Substitutions in a minibinder against a bacterial DUF433 domain-containing protein

Target sequence: MDWKKYIHSDPEILMGKPVVKGTRLAVDFLVGLFAAGWTEQQVLDNYPSLTTESLRAVFAYVAECMRDESLFVVPA

Starting binder, 75 residues: MSEEEERELRRLAEQLEKIFKALQNLKGTFEDEDIDKLFEFLKKRLRKFEKRVEKFGDFPEEEKEKIEEMYEALQ

The two are predicted to dock like this:
């Protein structure tokens, strides 16, 4: 899937961390919810601005980061 | 190994573990080609990480074992 439709970085939003477009929800935060045991439905219920497709884009973005050996969290 | 290299490796290990936990919790409930790709790339990253830390005999053994366990769990 084309994650670039859903994920972007803006220096004015969370200091340039990758986020879901139109939100302040960072990729690393959302991955952390799943790591803590949240289901897709729990995430969608608690963050109504997200869709199944935007969540799939989060993991497509992470997959590209893993392929390119880059970090998906912007360190200081 | 320098303190900066150790700090970088620890940060990377934390990221790999977070991704691993997320994927383990999504297994069987979130079917997507991109999830399948992430599993394959994570396996490769864990193997590369393991080889990288083998060169540094002073990296914590507990952390090395955790990486090995994650790699075996993905097989």
């Amino acid at each position: 899937m084309d994650w670039k439709k859903y994920i972007h970085s803006d220096p004015e939003i969370l200091m340039g961390k990758p986020v879901v477009k139109g939100t302040r929800l960072a990729v690393d935060f959302l991955v952390g919810l799943f790591a803590a045991g949240w289901t897709e439905q729990q995430v969608l219920d608690n963050y109504p601005s997200l869709t199944t497709e935007s969540l799939r884009a989060v993991f497509a973005y992470v997959a590209e980061c893993m392929r390119d050996e880059s970090l998906f969290v912007v360190p200081a | 190994m320098s303190e900066e290299e150790e700090r970088e490796l620890r940060r990377l290990a934390e990221q790999l573990e977070k991704i691993f936990k997320a994927l383990q919790n999504l297994k069987g409930t979130f079917e997507d080609e991109d999830i399948d790709k992430l599993f394959e790339f994570l396996k490769k990253r864990l193997r590369k990480f393991e080889k990288r830390v083998e060169k540094f005999g002073d990296f914590p053994e507990e952390e090395k074992e955790k990486i090995e366990e994650m790699y075996e769990a993905l097989q």

The site is a largely nonpolar helical surface that includes target Phe34, Ala35, Phe59, Val62, Ala63 and Met66, bordered by loops and by charged residues such as Arg56 and Glu69. The binder meets it with helices 1 and 2 and their connecting loop. All structures and binding outcomes here are computed, not measured. Each design is built on and compared with the template, the best binder so far.

Design 1. With isoleucine in place of Ala22 and arginine in place of Lys48, predicted affinity falls far below the template's. No reliable complex emerges. Binder Ala22, in helix 1, lies against target Phe34 and Ala35, where a branched side chain may not fit. Arginine keeps the charge that pairs Lys48 with target Glu69, making it the less obvious suspect.

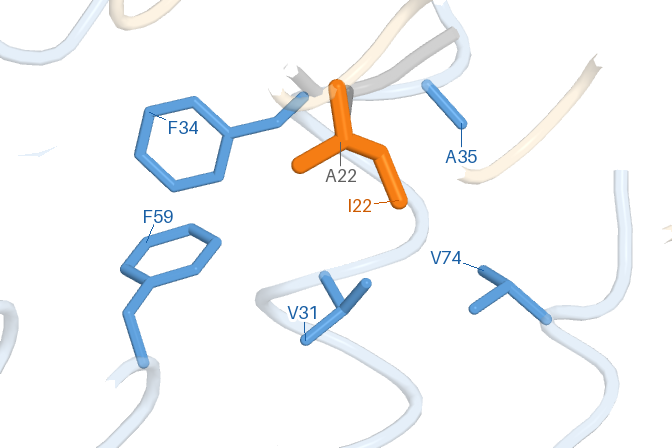
Isoleucine in place of Ala22 near target Phe34, Ala35 and Phe59, with the old side chain gray, the new one orange and target residues blue. The close-ups each come from a single predicted structure, whose polar contacts are dashed; some don't hold up in repeat predictions, and the text doesn't count them.

Design 2. Valine in place of Gln15 and asparagine in place of Asp58 leave the modelled complex about as stable. In helix 1, valine retains glutamine's packing on target Leu71 and Phe72 but not Val73, while binder Leu16 gains target Met66. Binder loop position 58 makes no persistent contact in either form.

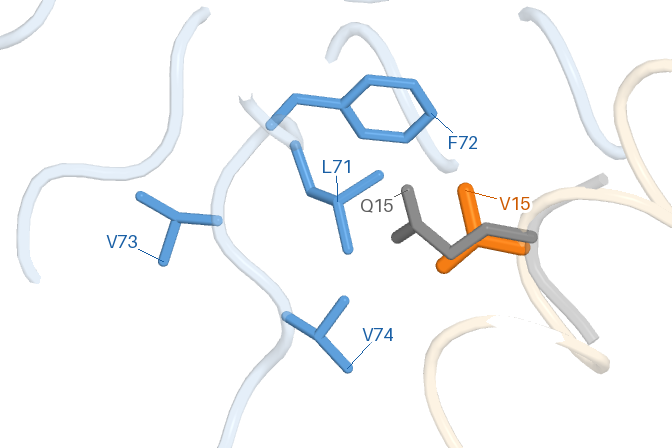
Valine in place of Gln15, with target Leu71, Phe72, Val73 and Val74.

Design 3. Leucine in place of Ile19, with lysine in place of Asp34, looks like an even trade in the prediction. Leucine keeps target Val62 and Met66 but loses Phe72. In helix 2, lysine gives up aspartate's backbone hydrogen bond to target Met1 and its packing on Ala60, suggesting that these are dispensable.

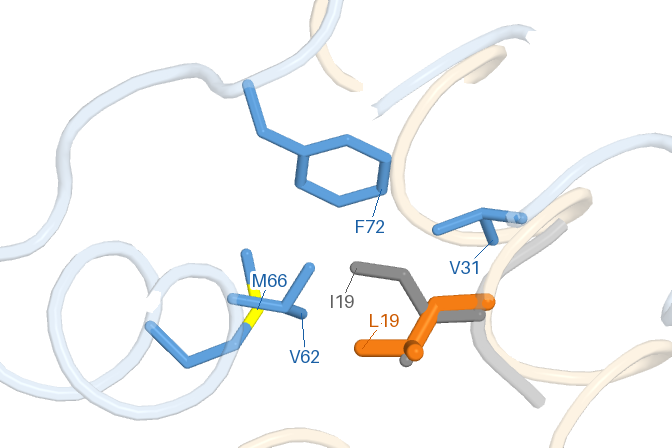
Leucine in place of Ile19, with target Val31, Val62, Met66 and Phe72.

Design 4. Isoleucine in place of Gln15 and alanine in place of Leu38 are predicted to be jointly neutral for binding. Isoleucine touches only target Val73. In helix 2, Leu38 spans target Phe59, Val62, Ala63 and Met66, whereas alanine reaches just Ala63. Possibly compensating, binder Ala22 and Leu23 now meet target Phe59, and binder Leu42 meets target Met66.

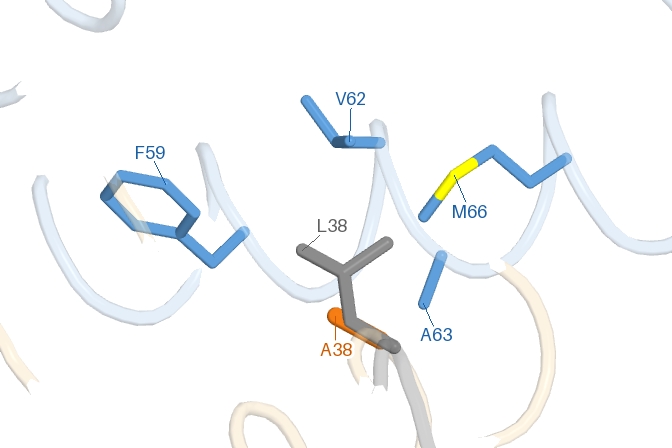
Alanine in place of Leu38, with target Phe59, Val62, Ala63 and Met66.

Design 5. The binder bearing arginine in place of Leu12 and tryptophan in place of Asn25 is expected to engage the target far less tightly than the template. Its placement is uncertain. Binder Leu12 has no regular target contact, but Asn25, in helix 1, hydrogen-bonds to the backbone of target Phe34 and Ala35. A bulky indole probably cannot reproduce that arrangement.

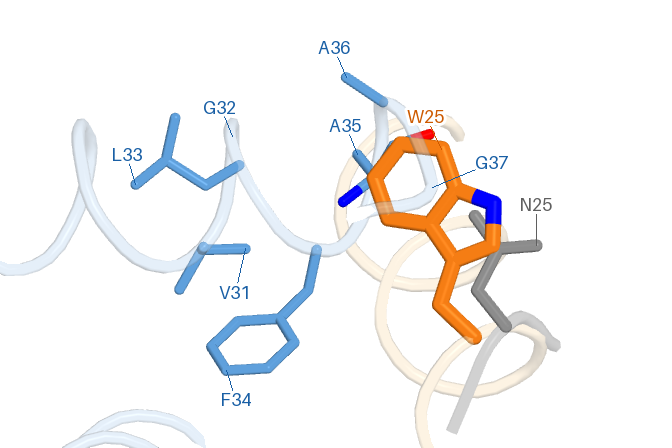
Tryptophan in place of Asn25, laid onto the template's pose, with target Val31 through Gly37.

Design 6. The predicted consequence of glutamate in place of Ala22 and tryptophan in place of Phe30 is greatly weakened binding. The model finds no dependable pose. Glutamate may force bulk and charge against target Phe34, while tryptophan may crowd the space that binder loop residue Phe30 occupies beside target Glu40, Arg56 and Phe59.

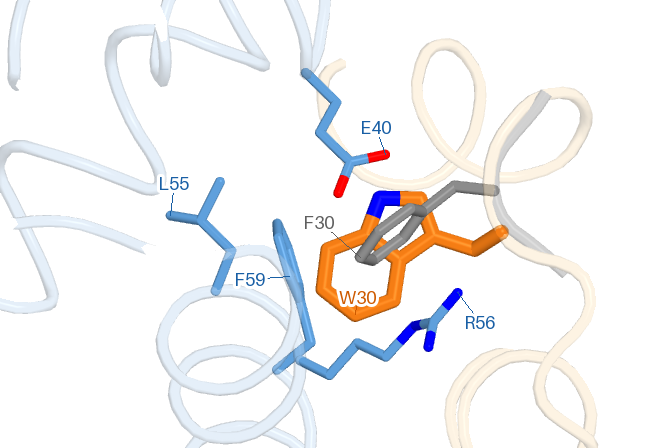
Tryptophan in place of Phe30, laid onto the template's pose, with target Glu40, Leu55, Arg56 and Phe59.

Design 7. With leucine in place of Gln15 and tryptophan in place of Leu26, computed affinity decreases. Leu15 packs much as valine does in design 2, so suspicion falls on tryptophan. This helix 1 residue keeps target Phe34 and Phe59 but also reaches Glu40, apparently displacing binder Phe30 from it.

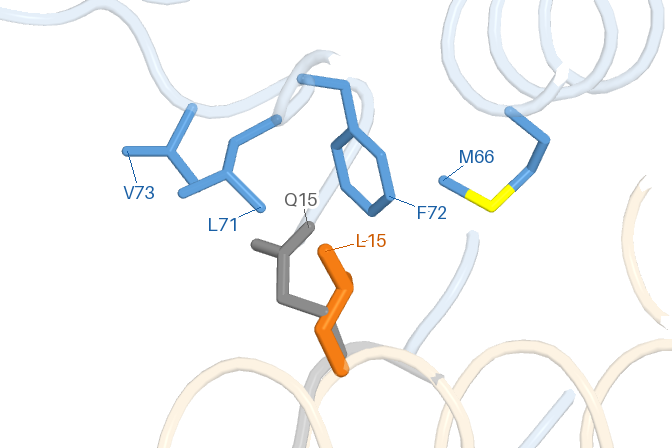
Leucine in place of Gln15, with target Met66, Leu71, Phe72 and Val73.

Design 8. Alanine in place of Leu38 and glutamine in place of Arg45 stabilize the modelled complex. As in design 4, binder Ala22 and Leu23 gain target Phe59, which binder Phe30 now leaves. In helix 2, glutamine preserves arginine's hydrogen bond to the target Met66 backbone but drops Glu69. Binder Asn25 exchanges a backbone partner, target Ala35 for Trp38. The smaller Ala38 may let helix 1 settle closer, although its partner substitution differs from design 4's and neither is tested alone. This design becomes the template.

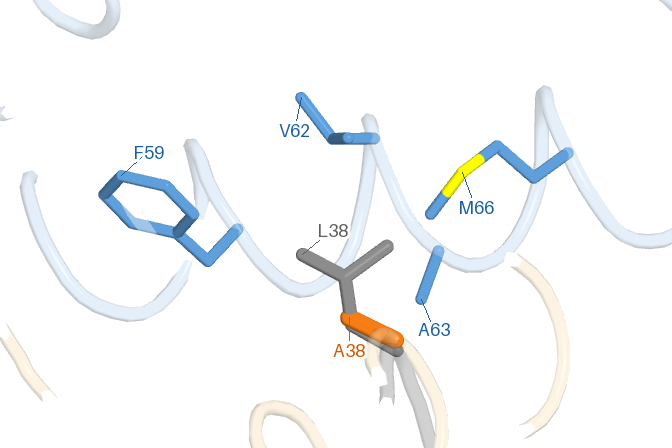
Alanine in place of Leu38, shown beside target Phe59, Val62, Ala63 and Met66.

Design 9. Lysine in place of Leu23, with alanine in place of Phe41, looks like a large step backward in the prediction. Lysine abandons leucine's nonpolar contact with target Phe59. In helix 2, alanine keeps target Met66 but falls short of Ala63 and Arg67. Both helices lose packing, and either loss could be responsible.

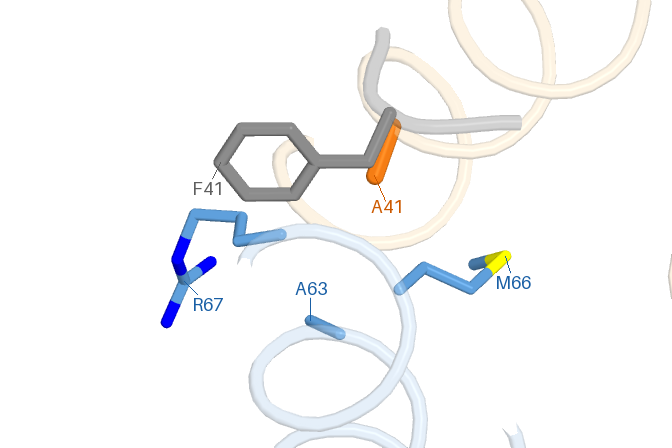
Alanine in place of Phe41, with target Ala63, Met66 and Arg67.

Design 10. Methionine in place of Gln15 and glycine in place of Ala38 are predicted to be highly detrimental to binding. In this template Gln15 hydrogen-bonds to the target Phe72 backbone, whereas methionine only rests on Leu71. Glycine merely grazes target Ala63 and Met66, and may also loosen helix 2.

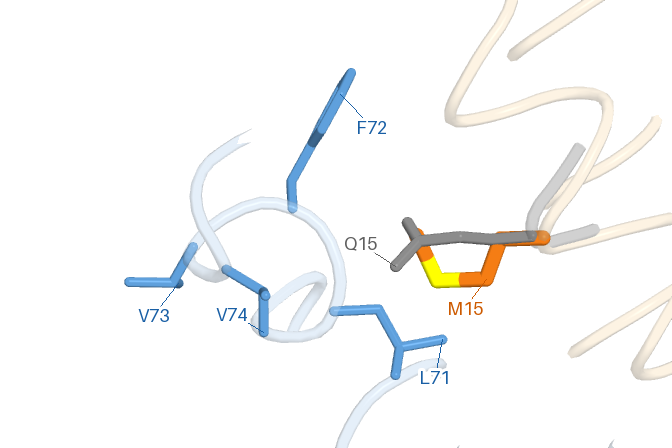
Methionine in place of Gln15, with target Leu71, Phe72, Val73 and Val74.

Design 11. The binder bearing alanine in place of Ile19 and glutamine in place of Lys21 is expected to bind much less tightly. It cannot be placed with confidence. Alanine is probably too short to cover target Val62 and Met66, as isoleucine and leucine both do. Altering Lys21, which lies on target Ala35, may contribute.

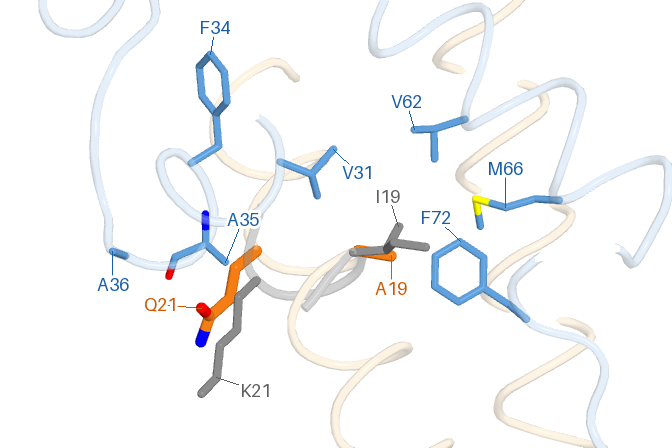
Alanine in place of Ile19 and glutamine in place of Lys21, with target Phe34, Ala35, Val62 and Met66.

Design 12. Glutamate in place of Phe30 and tyrosine in place of Asp34 weaken predicted binding. Tyrosine keeps target Ala60 and adds packing and a backbone hydrogen bond at Met1. Glutamate, however, loses phenylalanine's contact with target Glu40, plausibly through charge repulsion, and binder Asn25 releases target Gly37 and Trp38.

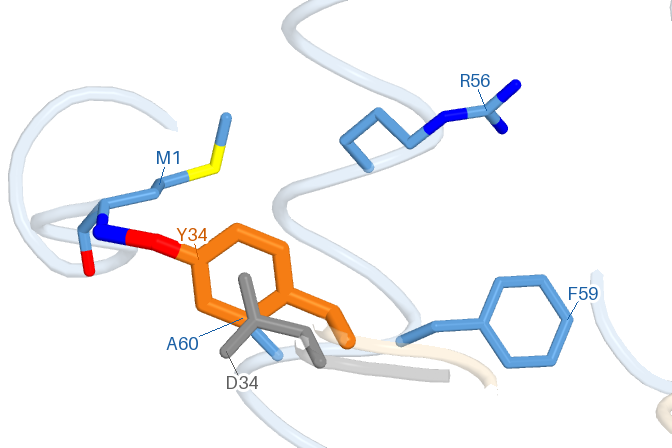
Tyrosine in place of Asp34, with target Met1, Arg56, Phe59 and Ala60.

Design 13. With arginine in place of Ala22 and serine in place of Leu23, predicted affinity drops sharply. No credible binding mode remains. Both template residues pack against target Phe59, an aromatic surface that probably suits neither a long charged side chain in alanine's space nor a small polar one in leucine's.

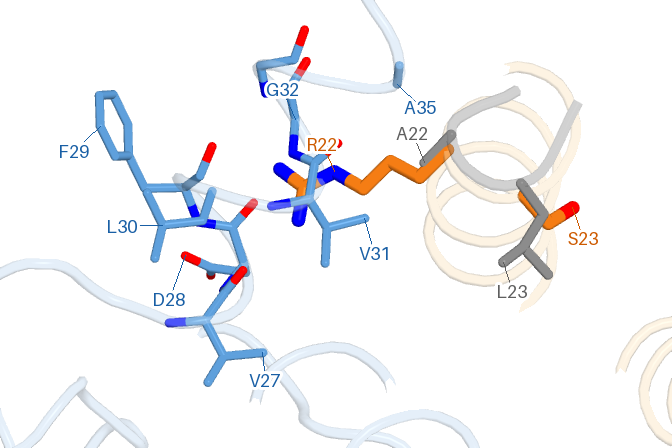
Arginine in place of Ala22 and serine in place of Leu23, laid onto the template's pose, with target Val27 through Leu33 and Ala35.

Design 14. Phenylalanine in place of Ala22 and leucine in place of Asp34 strongly destabilize the modelled complex. The ring reaches target Val31 and Val62, and leucine adds target Ala63 and Glu64, but the binder shifts. Its Ile19 leaves target Val62, and its Leu23 trades target Phe59 for Met66. Since even a nonpolar replacement fares poorly, size is the likely problem at position 22.

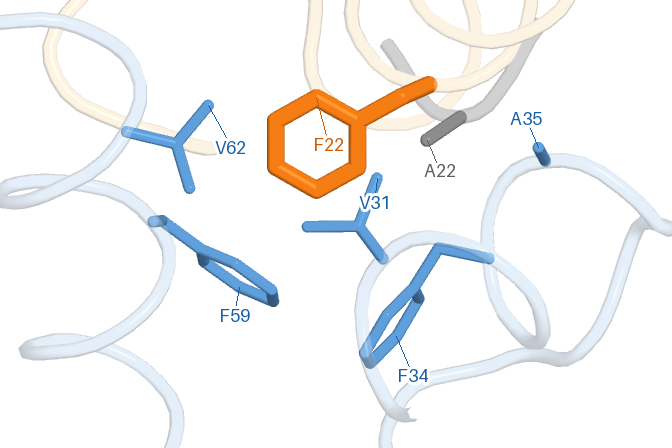
Phenylalanine in place of Ala22, with target Val31, Phe34, Ala35, Phe59 and Val62.

Design 15. Tyrosine in place of Asn25, with lysine in place of Gln45, looks like a major setback in the prediction. The binder's position is unresolved. Both substitutions remove amides that hydrogen-bond to target backbone: Asn25 to Phe34 and Trp38, Gln45 to Met66. The starting binder accommodates arginine at position 45, so the aromatic ring seems the likelier cause, echoing design 5.

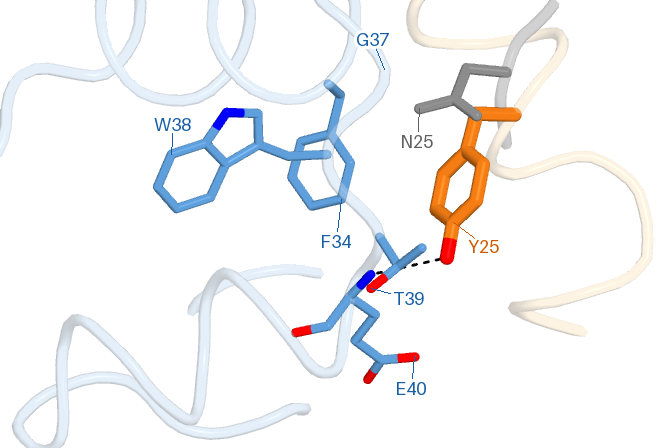
Tyrosine in place of Asn25, with target Phe34, Gly37, Trp38, Thr39 and Glu40.

Design 16. Valine in place of Gln15 and alanine in place of Leu42 are expected to harm binding severely. Valine touches target Val74 but cannot form glutamine's hydrogen bond to Phe72. In helix 2, alanine scarcely reaches target Met66, and binder Asn25 also loses target Gly37 and Trp38. Valine's tolerance in design 2 points toward Leu42, though the template has since changed.

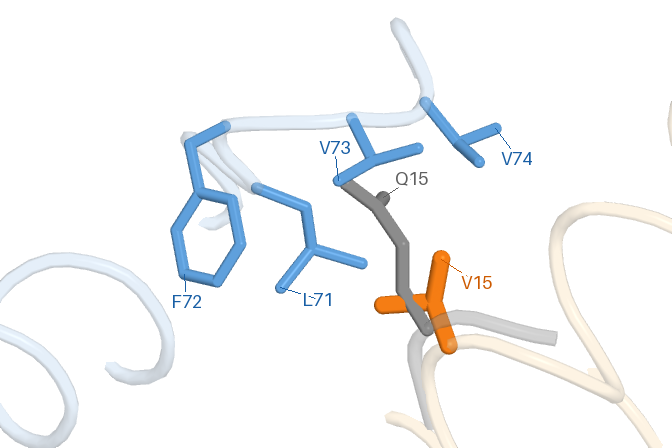
Valine in place of Gln15, shown beside target Leu71 through Val74.

Design 17. The binder bearing methionine in place of Phe30 and glutamine in place of Phe41 is predicted to engage the target more tightly. Methionine maintains contact with target Glu40. Glutamine keeps phenylalanine's packing on target Ala63, Met66 and Arg67 and adds a hydrogen bond to the Arg67 backbone, a plausible but unisolated source of the gain. Binder Asp34 gains target Met1, while binder Ala38 leaves target Ala63. Both substitutions are retained.

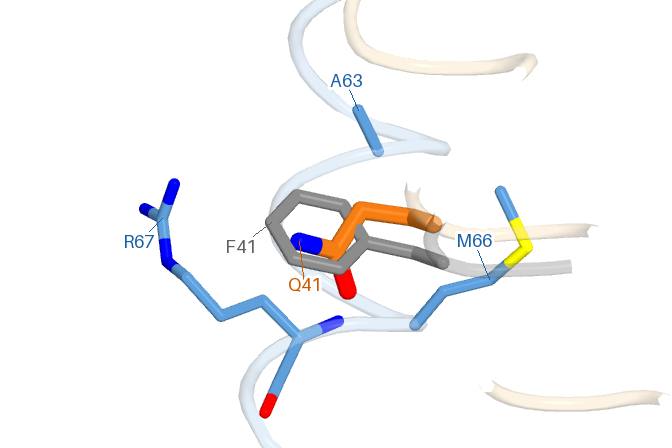
Glutamine in place of Phe41, with target Ala63, Met66 and Arg67.

Design 17 is the best overall, carrying Met30, Ala38, Gln41 and Gln45. Its modelled interface is confident, and its predicted binding exceeds that of the starting binder.

Final binder: MSEEEERELRRLAEQLEKIFKALQNLKGTMEDEDIDKAFEQLKKQLRKFEKRVEKFGDFPEEEKEKIEEMYEALQ

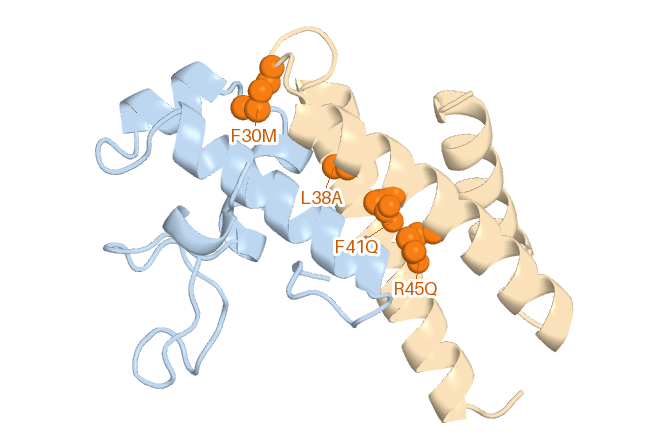
The final complex, with the target pale blue, the binder pale orange and side chains that differ from the start as orange spheres.

Because the substitutions come in pairs, preferences at single positions are inferences. The predictions favor a nonpolar core of binder Ile19, Leu23, Leu26, Ile35 and Leu42 over target Phe34, Phe59, Val62 and Met66, with alanine at binder positions 22 and 38. Around it, they favor amides that hydrogen-bond to target backbone: Gln15 to Phe72 and Val74, Asn25 to Phe34 and Trp38, Gln41 to Arg67, and Gln45 to Met66. Binder Met30 offers an uncharged contact with target Glu40, while binder Asp32 and Lys48 keep salt bridges to target Arg56 and Glu69.

In the binder, the predictions disfavor anything larger than alanine at 22, aromatic rings at 25, tryptophan at 26, tryptophan or glutamate at 30, polar residues at 23, glycine at 38, and alanine at 19, 41 or 42.